# Reading the interface between a minibinder and a DUF3617 protein

The starting design is an 86-residue minibinder that rests mainly its first and third helices against a DUF3617 domain-containing protein from Methylosinus.

Target sequence: MKRMTFVTLALCAVVPAIAQERLEPGLWSVTPLLQGQPVGAATERCITAEEAKSANGDEKGIAAALSAENRKGKCTIKDLKLDGPRIRFSTVCQGMTMASDLTYAKTSYEGTMTMSGPGGDQQVIGTRGRRIGACP

Starting design: SRRIRQLLYYILFFLFNGNGKEDLDLGKFKFPLKNEENKEAVKKAKKGEKLSYDEAFDVYEELEKYFKEHPEEGEKIYERLLREVQ

Computed backbone of the complex, before any changes:
Amino acid sequence: MKRMTFVTLALCAVVPAIAQERLEPGLWSVTPLLQGQPVGAATERCITAEEAKSANGDEKGIAAALSAENRKGKCTIKDLKLDGPRIRFSTVCQGMTMASDLTYAKTSYEGTMTMSGPGGDQQVIGTRGRRIGACP
Amino acid sequence: SRRIRQLLYYILFFLFNGNGKEDLDLGKFKFPLKNEENKEAVKKAKKGEKLSYDEAFDVYEELEKYFKEHPEEGEKIYERLLREVQ
């Protein structure tokens, strides 16, 4: 009678979360909203796989991608929360706070950025995106 | 003023999202910037390139300073923006 002990700790870290493809890279049409109404014309933006890291993958990867946008230390990312397709976080820049709340569906997204300053003024800007093709 | 602050927040949103090509007449609006790095950042945004948070905030700070000194210019731009929304 012999029990065999298998050391397989590395195998347990296979996939703590499904790599969420929340934002498919490509050419996107992006529309800002004020008070629920489109403001100005929609614009086109090529979102690369590198840029999509701020929305794709697990919490550690997204936090790293968001922090990479603060190379001079002027802004701090706080309160990152993932809830499936929904991502929330705050960017704090010397007394200004931008609270982002975005919900992704691979080829579309929608949400808000709530901007507030030291004087207590606040503005909510809605955003809506839709993938329209490949990058040129 | 509060309207100038709202204009600055709207500009900052577009700088973050690379939406500067045609909205706010950013393609037509000559930004009153003196800092060369900020001028280059606005050129990137006008091409639809996303700015980093640092780049966008540097532009925001310079514009905030300018509009504190020239509030009537900021009011004119804000009024034009509102007409386009309505």
């Amino acid at each position: 009678m012999k029990r065999m002990t298998f050391v397989t700790l590395a195998l347990c870290a296979v996939v703590p979360a499904i790599a969420q493809e929340r934002l498919e890279p490509g050419l996107w049409s992006v529309t800002p909203l004020l008070q629920g109404q489109p403001v100005g014309a929609a614009t086109e933006r090529c979102i690369t796989a590198e840029e999509a890291k701020s929305a794709n993958g697990d919490e550690k990867g997204i936090a790293a991608a968001l922090s990479a946008e603060n190379r001079k230390g002027k802004c701090t990312i706080k309160d990152l929360k993932l809830d499936g397709p929904r991502i929330r976080f705050s960017t704090v820049c010397q007394g200004m706070t931008m609270a982002s709340d975005l919900t992704y569906a691979k080829t579309s997204y929608e949400g808000t950025m709530t901007m507030s300053g030291p004087g207590g003024d606040q503005q909510v800007i809605g955003t809506r995106g839709r993938r329209i093709g490949a990058c040129p | 003023s509060r309207r100038i602050r709202q204009l600055l927040y709207y500009i900052l949103f577009f700088l973050f999202n690379g939406n500067g090509k045609e909205d706010l007449d950013l393609g037509k609006f000559k930004f009153p910037l003196k800092n060369e790095e900020n001028k280059e950042a606005v050129k990137k945004a006008k091409k639809g390139e996303k700015l980093s948070y640092d780049e966008a905030f540097d532009v925001y700070e310079e514009l905030e300073k300018y509009f504190k000194e020239h509030p009537e210019e900021g009011e004119k731009i804000y009024e034009r923006l509102l007409r386009e929304v309505q």

Helix 1 lies across the target's strands, meeting M96, M98, M113, M115 and I125. Helix 3 sits beside the target's positively charged loop, which carries R71, K72 and K74. Nothing here is measured: all structures and effects on binding are computed. Each trial alters the best design so far, called the current lead.

## Around the charged loop

Problem: Binder S52, just before helix 3, touches target E69. Is S52T positive, negative or neutral for affinity?

Solution: Neutral, the model predicts. Threonine keeps that contact, and its extra methyl group apparently adds little. The starting design remains the current lead.

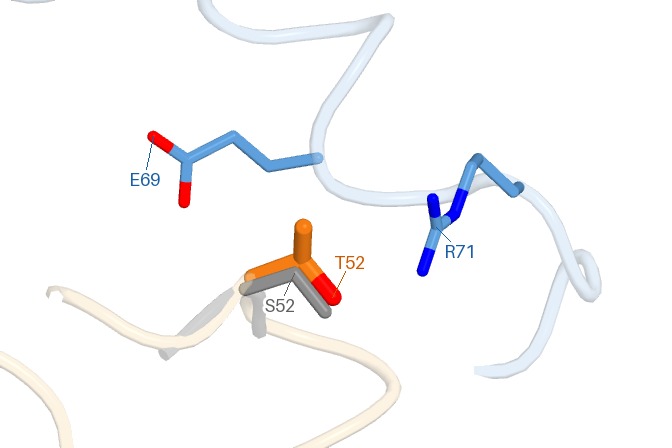
S52T beside target E69 and R71, with the old side chain gray, the new one orange and target residues blue. Dashes in these pictures mark polar contacts in a single prediction; the text follows the consensus of the predictions, so the two can differ.

Problem: Binder D54, on helix 3, hydrogen-bonds to the target backbone at R71, K72 and K74. Does D54L leave affinity intact?

Solution: No, predicted affinity drops sharply, and the variant cannot be placed reliably. Leucine's side chain cannot accept hydrogen bonds, which probably costs the binder its hold on this loop.

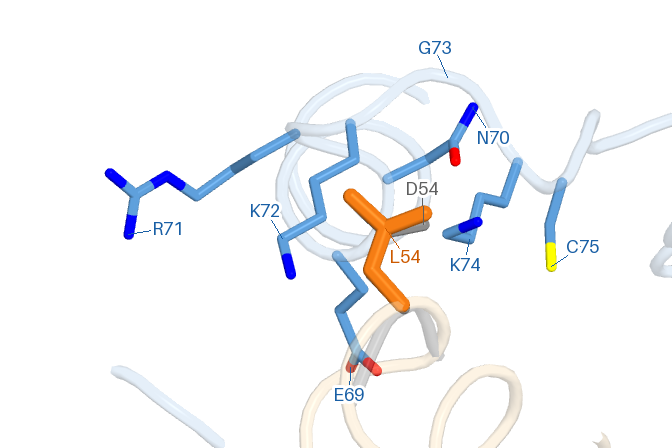
D54L laid onto the earlier design's pose, with target E69 through C75.

Problem: Binder Y53, on helix 3, touches target E69, C75, I77, T91 and M98, while binder F14, on helix 1, has no consistent partner. Would F14Y + Y53K bind better or worse?

Solution: Neither; predicted binding is about the same, so both are set aside. Y14 stays unengaged. K53 forms a salt bridge with target E69 and touches C75, I77 and T91, its hydrocarbon stem perhaps standing in for the ring.

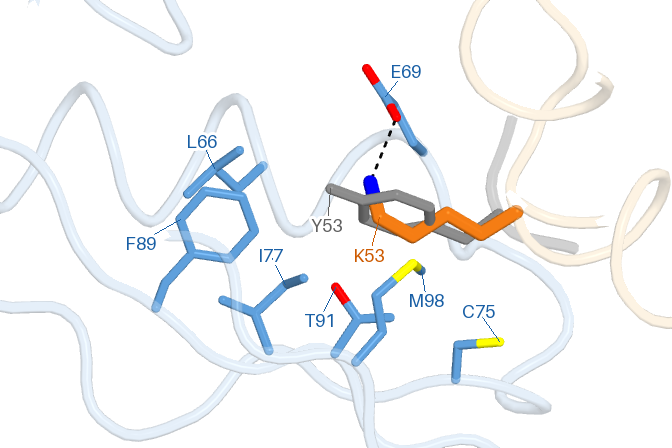
Y53K among target residues including E69, C75, I77 and T91.

## Helix 1 and the binder's loops

Problem: Binder Y10, on helix 1, leans on target V39. What happens to binding with Y10I?

Solution: Modelled binding improves, and this becomes the current lead. I10 meets target L34 and I125 instead. A smaller, nonpolar side chain may fit this hydrophobic patch more comfortably than tyrosine.

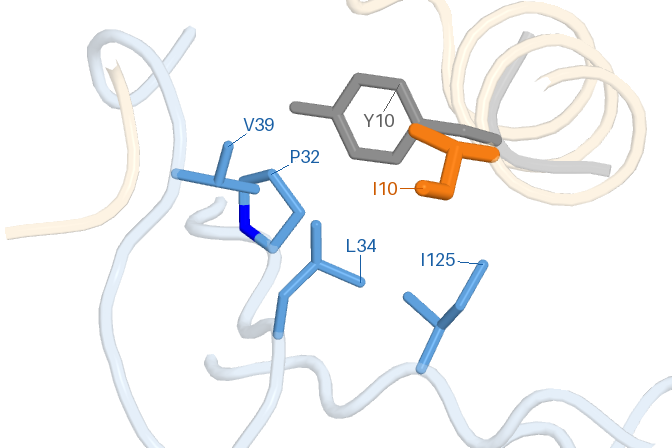
Y10I with target P32, L34, V39 and I125.

Problem: In the binder's loops, D25 makes no lasting target contact and S52 touches target E69. Is D25P + S52E a stronger binder than the current lead?

Solution: Yes, it is predicted to be stronger, and both substitutions carry forward. E52 adds a salt bridge with target R71. P25 remains unengaged, though neighbouring L24 now touches target T43. Glutamate's reach or proline's stiffness could help; this trial cannot separate them.

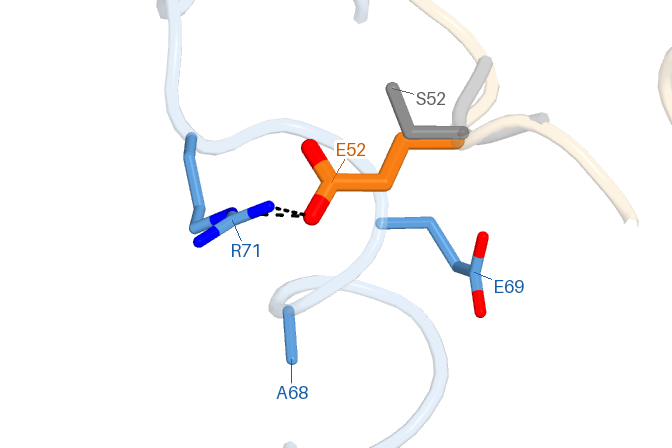
S52E with target A68, E69 and R71.

Problem: Binder F16, on helix 1, rests against target M98. Would a colleague be right to expect poorer binding from F16I?

Solution: No, computed binding is stronger, and I16 joins the current lead. It still touches target M98, while binder L12 gains target M98 and M115, and binder Y53 loses M98. Removing the ring may let helix 1 settle better against these flexible methionines.

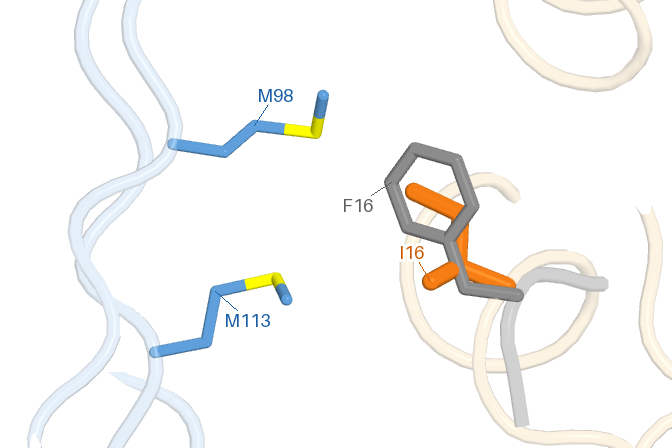
F16I with target M98 and M113.

Problem: Binder E52 touches target E69 and pairs with R71. How does E52L rate for affinity: positive, negative or neutral?

Solution: Most likely neutral, by prediction, so E52 stays. Leucine gives up the salt bridge but touches both target residues, suggesting that reach matters more here than charge.

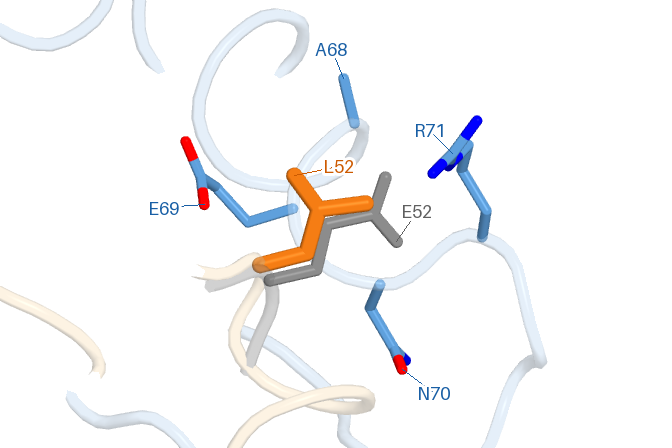
E52L with target A68 through R71.

Problem: Binder F13, on helix 1, covers target P32, M113, M115 and I125. Binder F57, on helix 3, meets target C93, Q94 and M96. Does affinity survive F13K + F57M intact?

Solution: No, predicted affinity falls steeply, and no dependable bound arrangement emerges. Placing lysine on a hydrophobic surface could be costly, as could losing the ring at 57, but neither can be blamed alone.

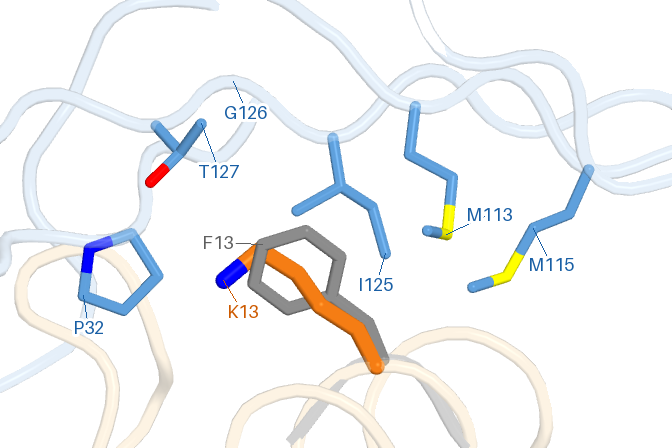
F13K laid onto the earlier design's pose, near target P32, M113, M115 and I125.

## Helix 3 and its approach

Problem: Binder K50, in the loop before helix 3, forms a salt bridge with target E69. Would K50R bind better or worse?

Solution: Neither, in the model, so K50 stays. Arginine preserves the bridge and touches target R45, where repulsion between like charges may offset the added packing.

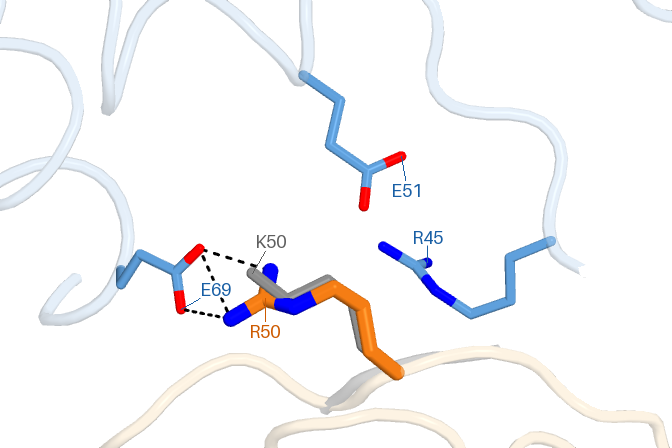
K50R with target R45, E51 and E69.

Problem: Binder D54 now nestles against target N70, K72 and K74 and hydrogen-bonds to the backbone of R71 and K72. What happens when the binder carries D54A?

Solution: Predicted binding deteriorates greatly. Alanine only grazes the loop, and binder E37 loses its salt bridge with target K72. As with leucine, the likely cause is the missing carboxylate, a group well suited to backbone NH groups in positive surroundings.

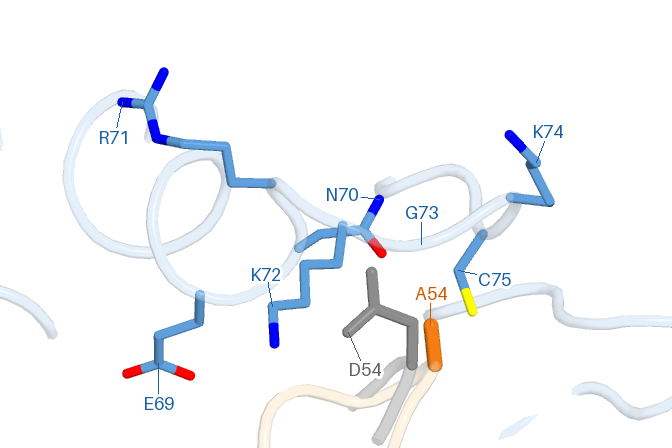
D54A with target E69 through C75.

Problem: On helix 3, binder F57 touches target C93, Q94 and M96, and binder E61 pairs with target K74. Does F57W + E61Q make a stronger binder?

Solution: No, the prediction is equivalent, and neither is kept. W57 additionally reaches target C75, while Q61 trades the salt bridge for a hydrogen bond to target Q94. Gains and losses may cancel.

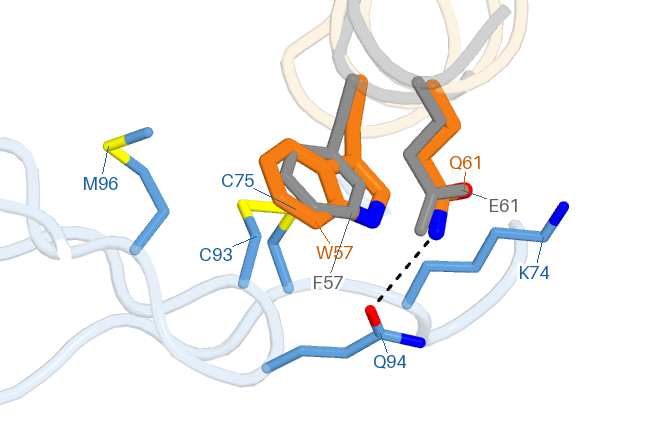
F57W + E61Q with target K74, C75, C93, Q94 and M96.

## The target's strands and their edges

Problem: In the current lead, binder I10 touches target L34. A colleague thinks I10A binds more poorly. Is that so?

Solution: No, computed binding is comparable, and I10 stays. Alanine merely brushes target Q123 and I125, so the earlier gain may owe more to removing tyrosine than to adding isoleucine.

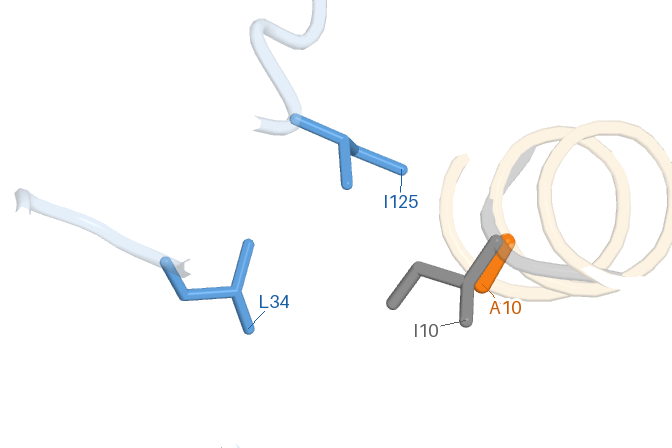
I10A with target L34 and I125.

Problem: Binder Y53 lies against target E69, N70, C75, I77, F89 and T91. Is Y53M positive, negative or neutral for affinity?

Solution: Negative, the model says. Methionine keeps the backbone hydrogen bond to target E69 and touches C75, T91, C93 and M98, but no longer packs against E69 or I77. Tyrosine and the earlier lysine engage both, perhaps because each combines a nonpolar body with a polar tip.

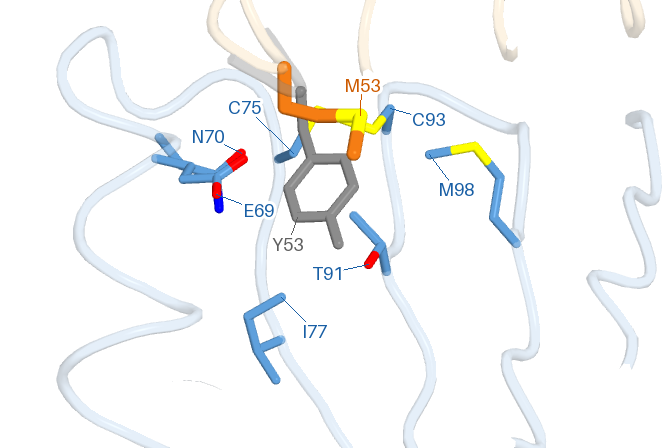
Y53M among target residues including E69, C75, I77, T91 and M98.

Problem: Binder L24, in a loop, rests on target T43. Does L24S leave affinity unchanged?

Solution: No, predicted affinity actually increases, and S24 enters the current lead. Serine has no stable target contact, but binder P25 and V85 gain target V39 and Q37, respectively, and binder E84 forms a backbone hydrogen bond with target G40. A smaller residue may let the surroundings settle against this target loop.

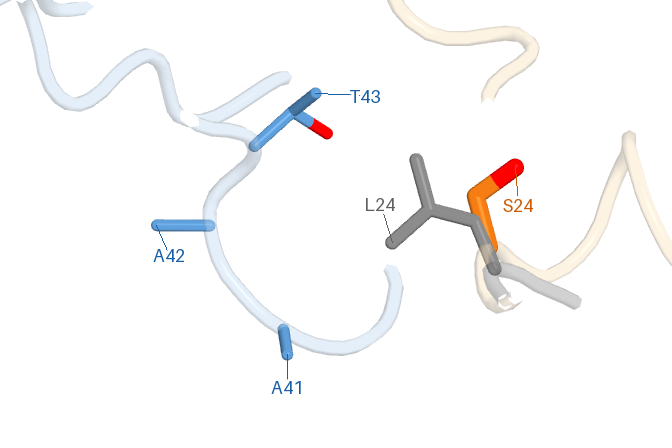
L24S with target A41, A42 and T43.

Problem: Binder E52 still touches target E69 and pairs with R71. Would E52S bind better or worse than the current lead?

Solution: Worse, according to the prediction. Serine keeps target E69 but loses R71. Since leucine matches glutamate and threonine matches serine, the likely requirement is enough length to reach that arginine.

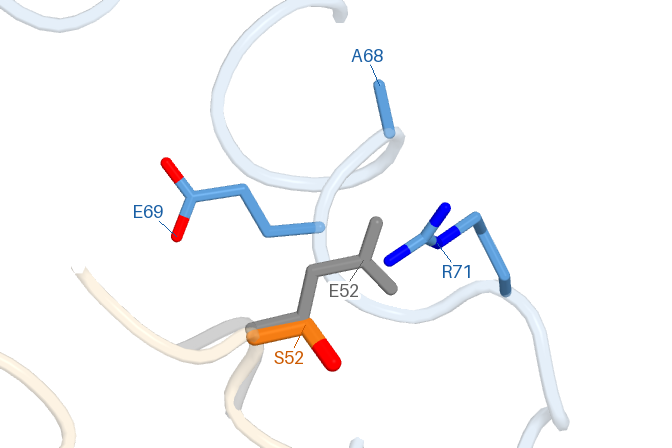
E52S with target A68, E69 and R71.

Problem: Binder F13 now sits on target M113, M115 and I125. What does F13E do to binding?

Solution: Modelled binding stays level, and F13 is retained. Glutamate still touches target M113 and I125, so the ring appears dispensable here. The contacts do not explain why a charge is tolerated.

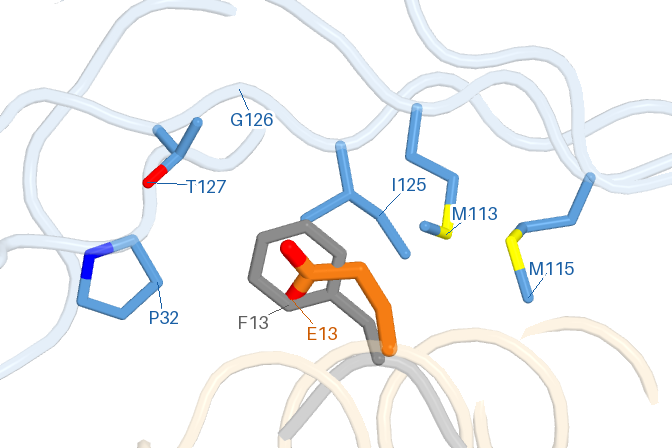
F13E near target P32, M113, M115 and I125.

Problem: Binder F14 now touches target P32 and V39. Is F14Y a stronger binder than the current lead?

Solution: No, it is predicted to be weaker. Tyrosine keeps target P32 and hydrogen-bonds to the V39 backbone, but binder P25 loses target V39, and binder E84 loses target G40. The hydroxyl may disturb this edge now that position 14 is engaged, unlike in the earlier paired trial.

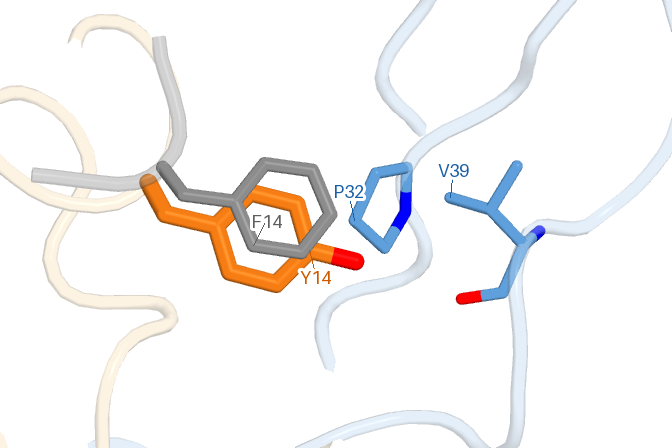
F14Y with target P32 and V39.

## The whole interface

The best design carries Y10I + F16I + L24S + D25P + S52E. It ranks far above the start in predicted binding, with a confidently modelled interface.

Final sequence: SRRIRQLLYIILFFLINGNGKEDSPLGKFKFPLKNEENKEAVKKAKKGEKLEYDEAFDVYEELEKYFKEHPEEGEKIYERLLREVQ

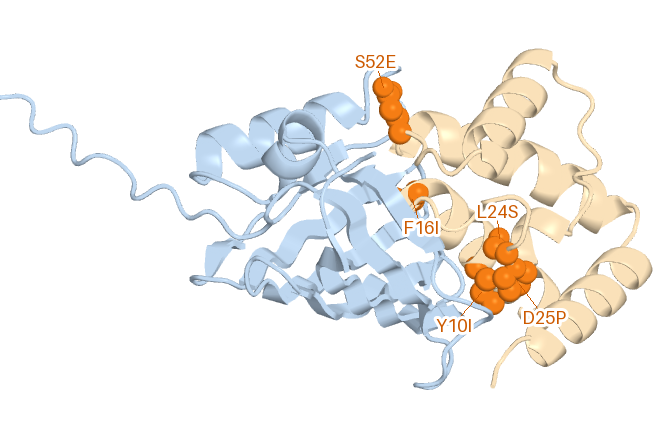
The final complex, with the target pale blue, the binder pale orange and side chains that differ from the start as orange spheres.

At the target's charged loop, the predictions most clearly favor aspartate at binder position 54, gripping the backbone while E37, D58 and E61 supply salt bridges nearby. They also favor a side chain at 52 long enough to reach target R71, such as glutamate or leucine, and tyrosine at 53, where lysine is tolerated in a paired trial.

Across the target's strands, binder Y9, L12, F13 and F57 provide much of the packing, although position 13 also accepts glutamate. Less bulk is favored nearby: isoleucine or alanine at 10, isoleucine at 16 and serine at 24.

The predictions argue most strongly against leucine or alanine at 54 and the combination F13K + F57M. Methionine at 53, serine at 52 and, once it touches the target, tyrosine at 14 are also best avoided.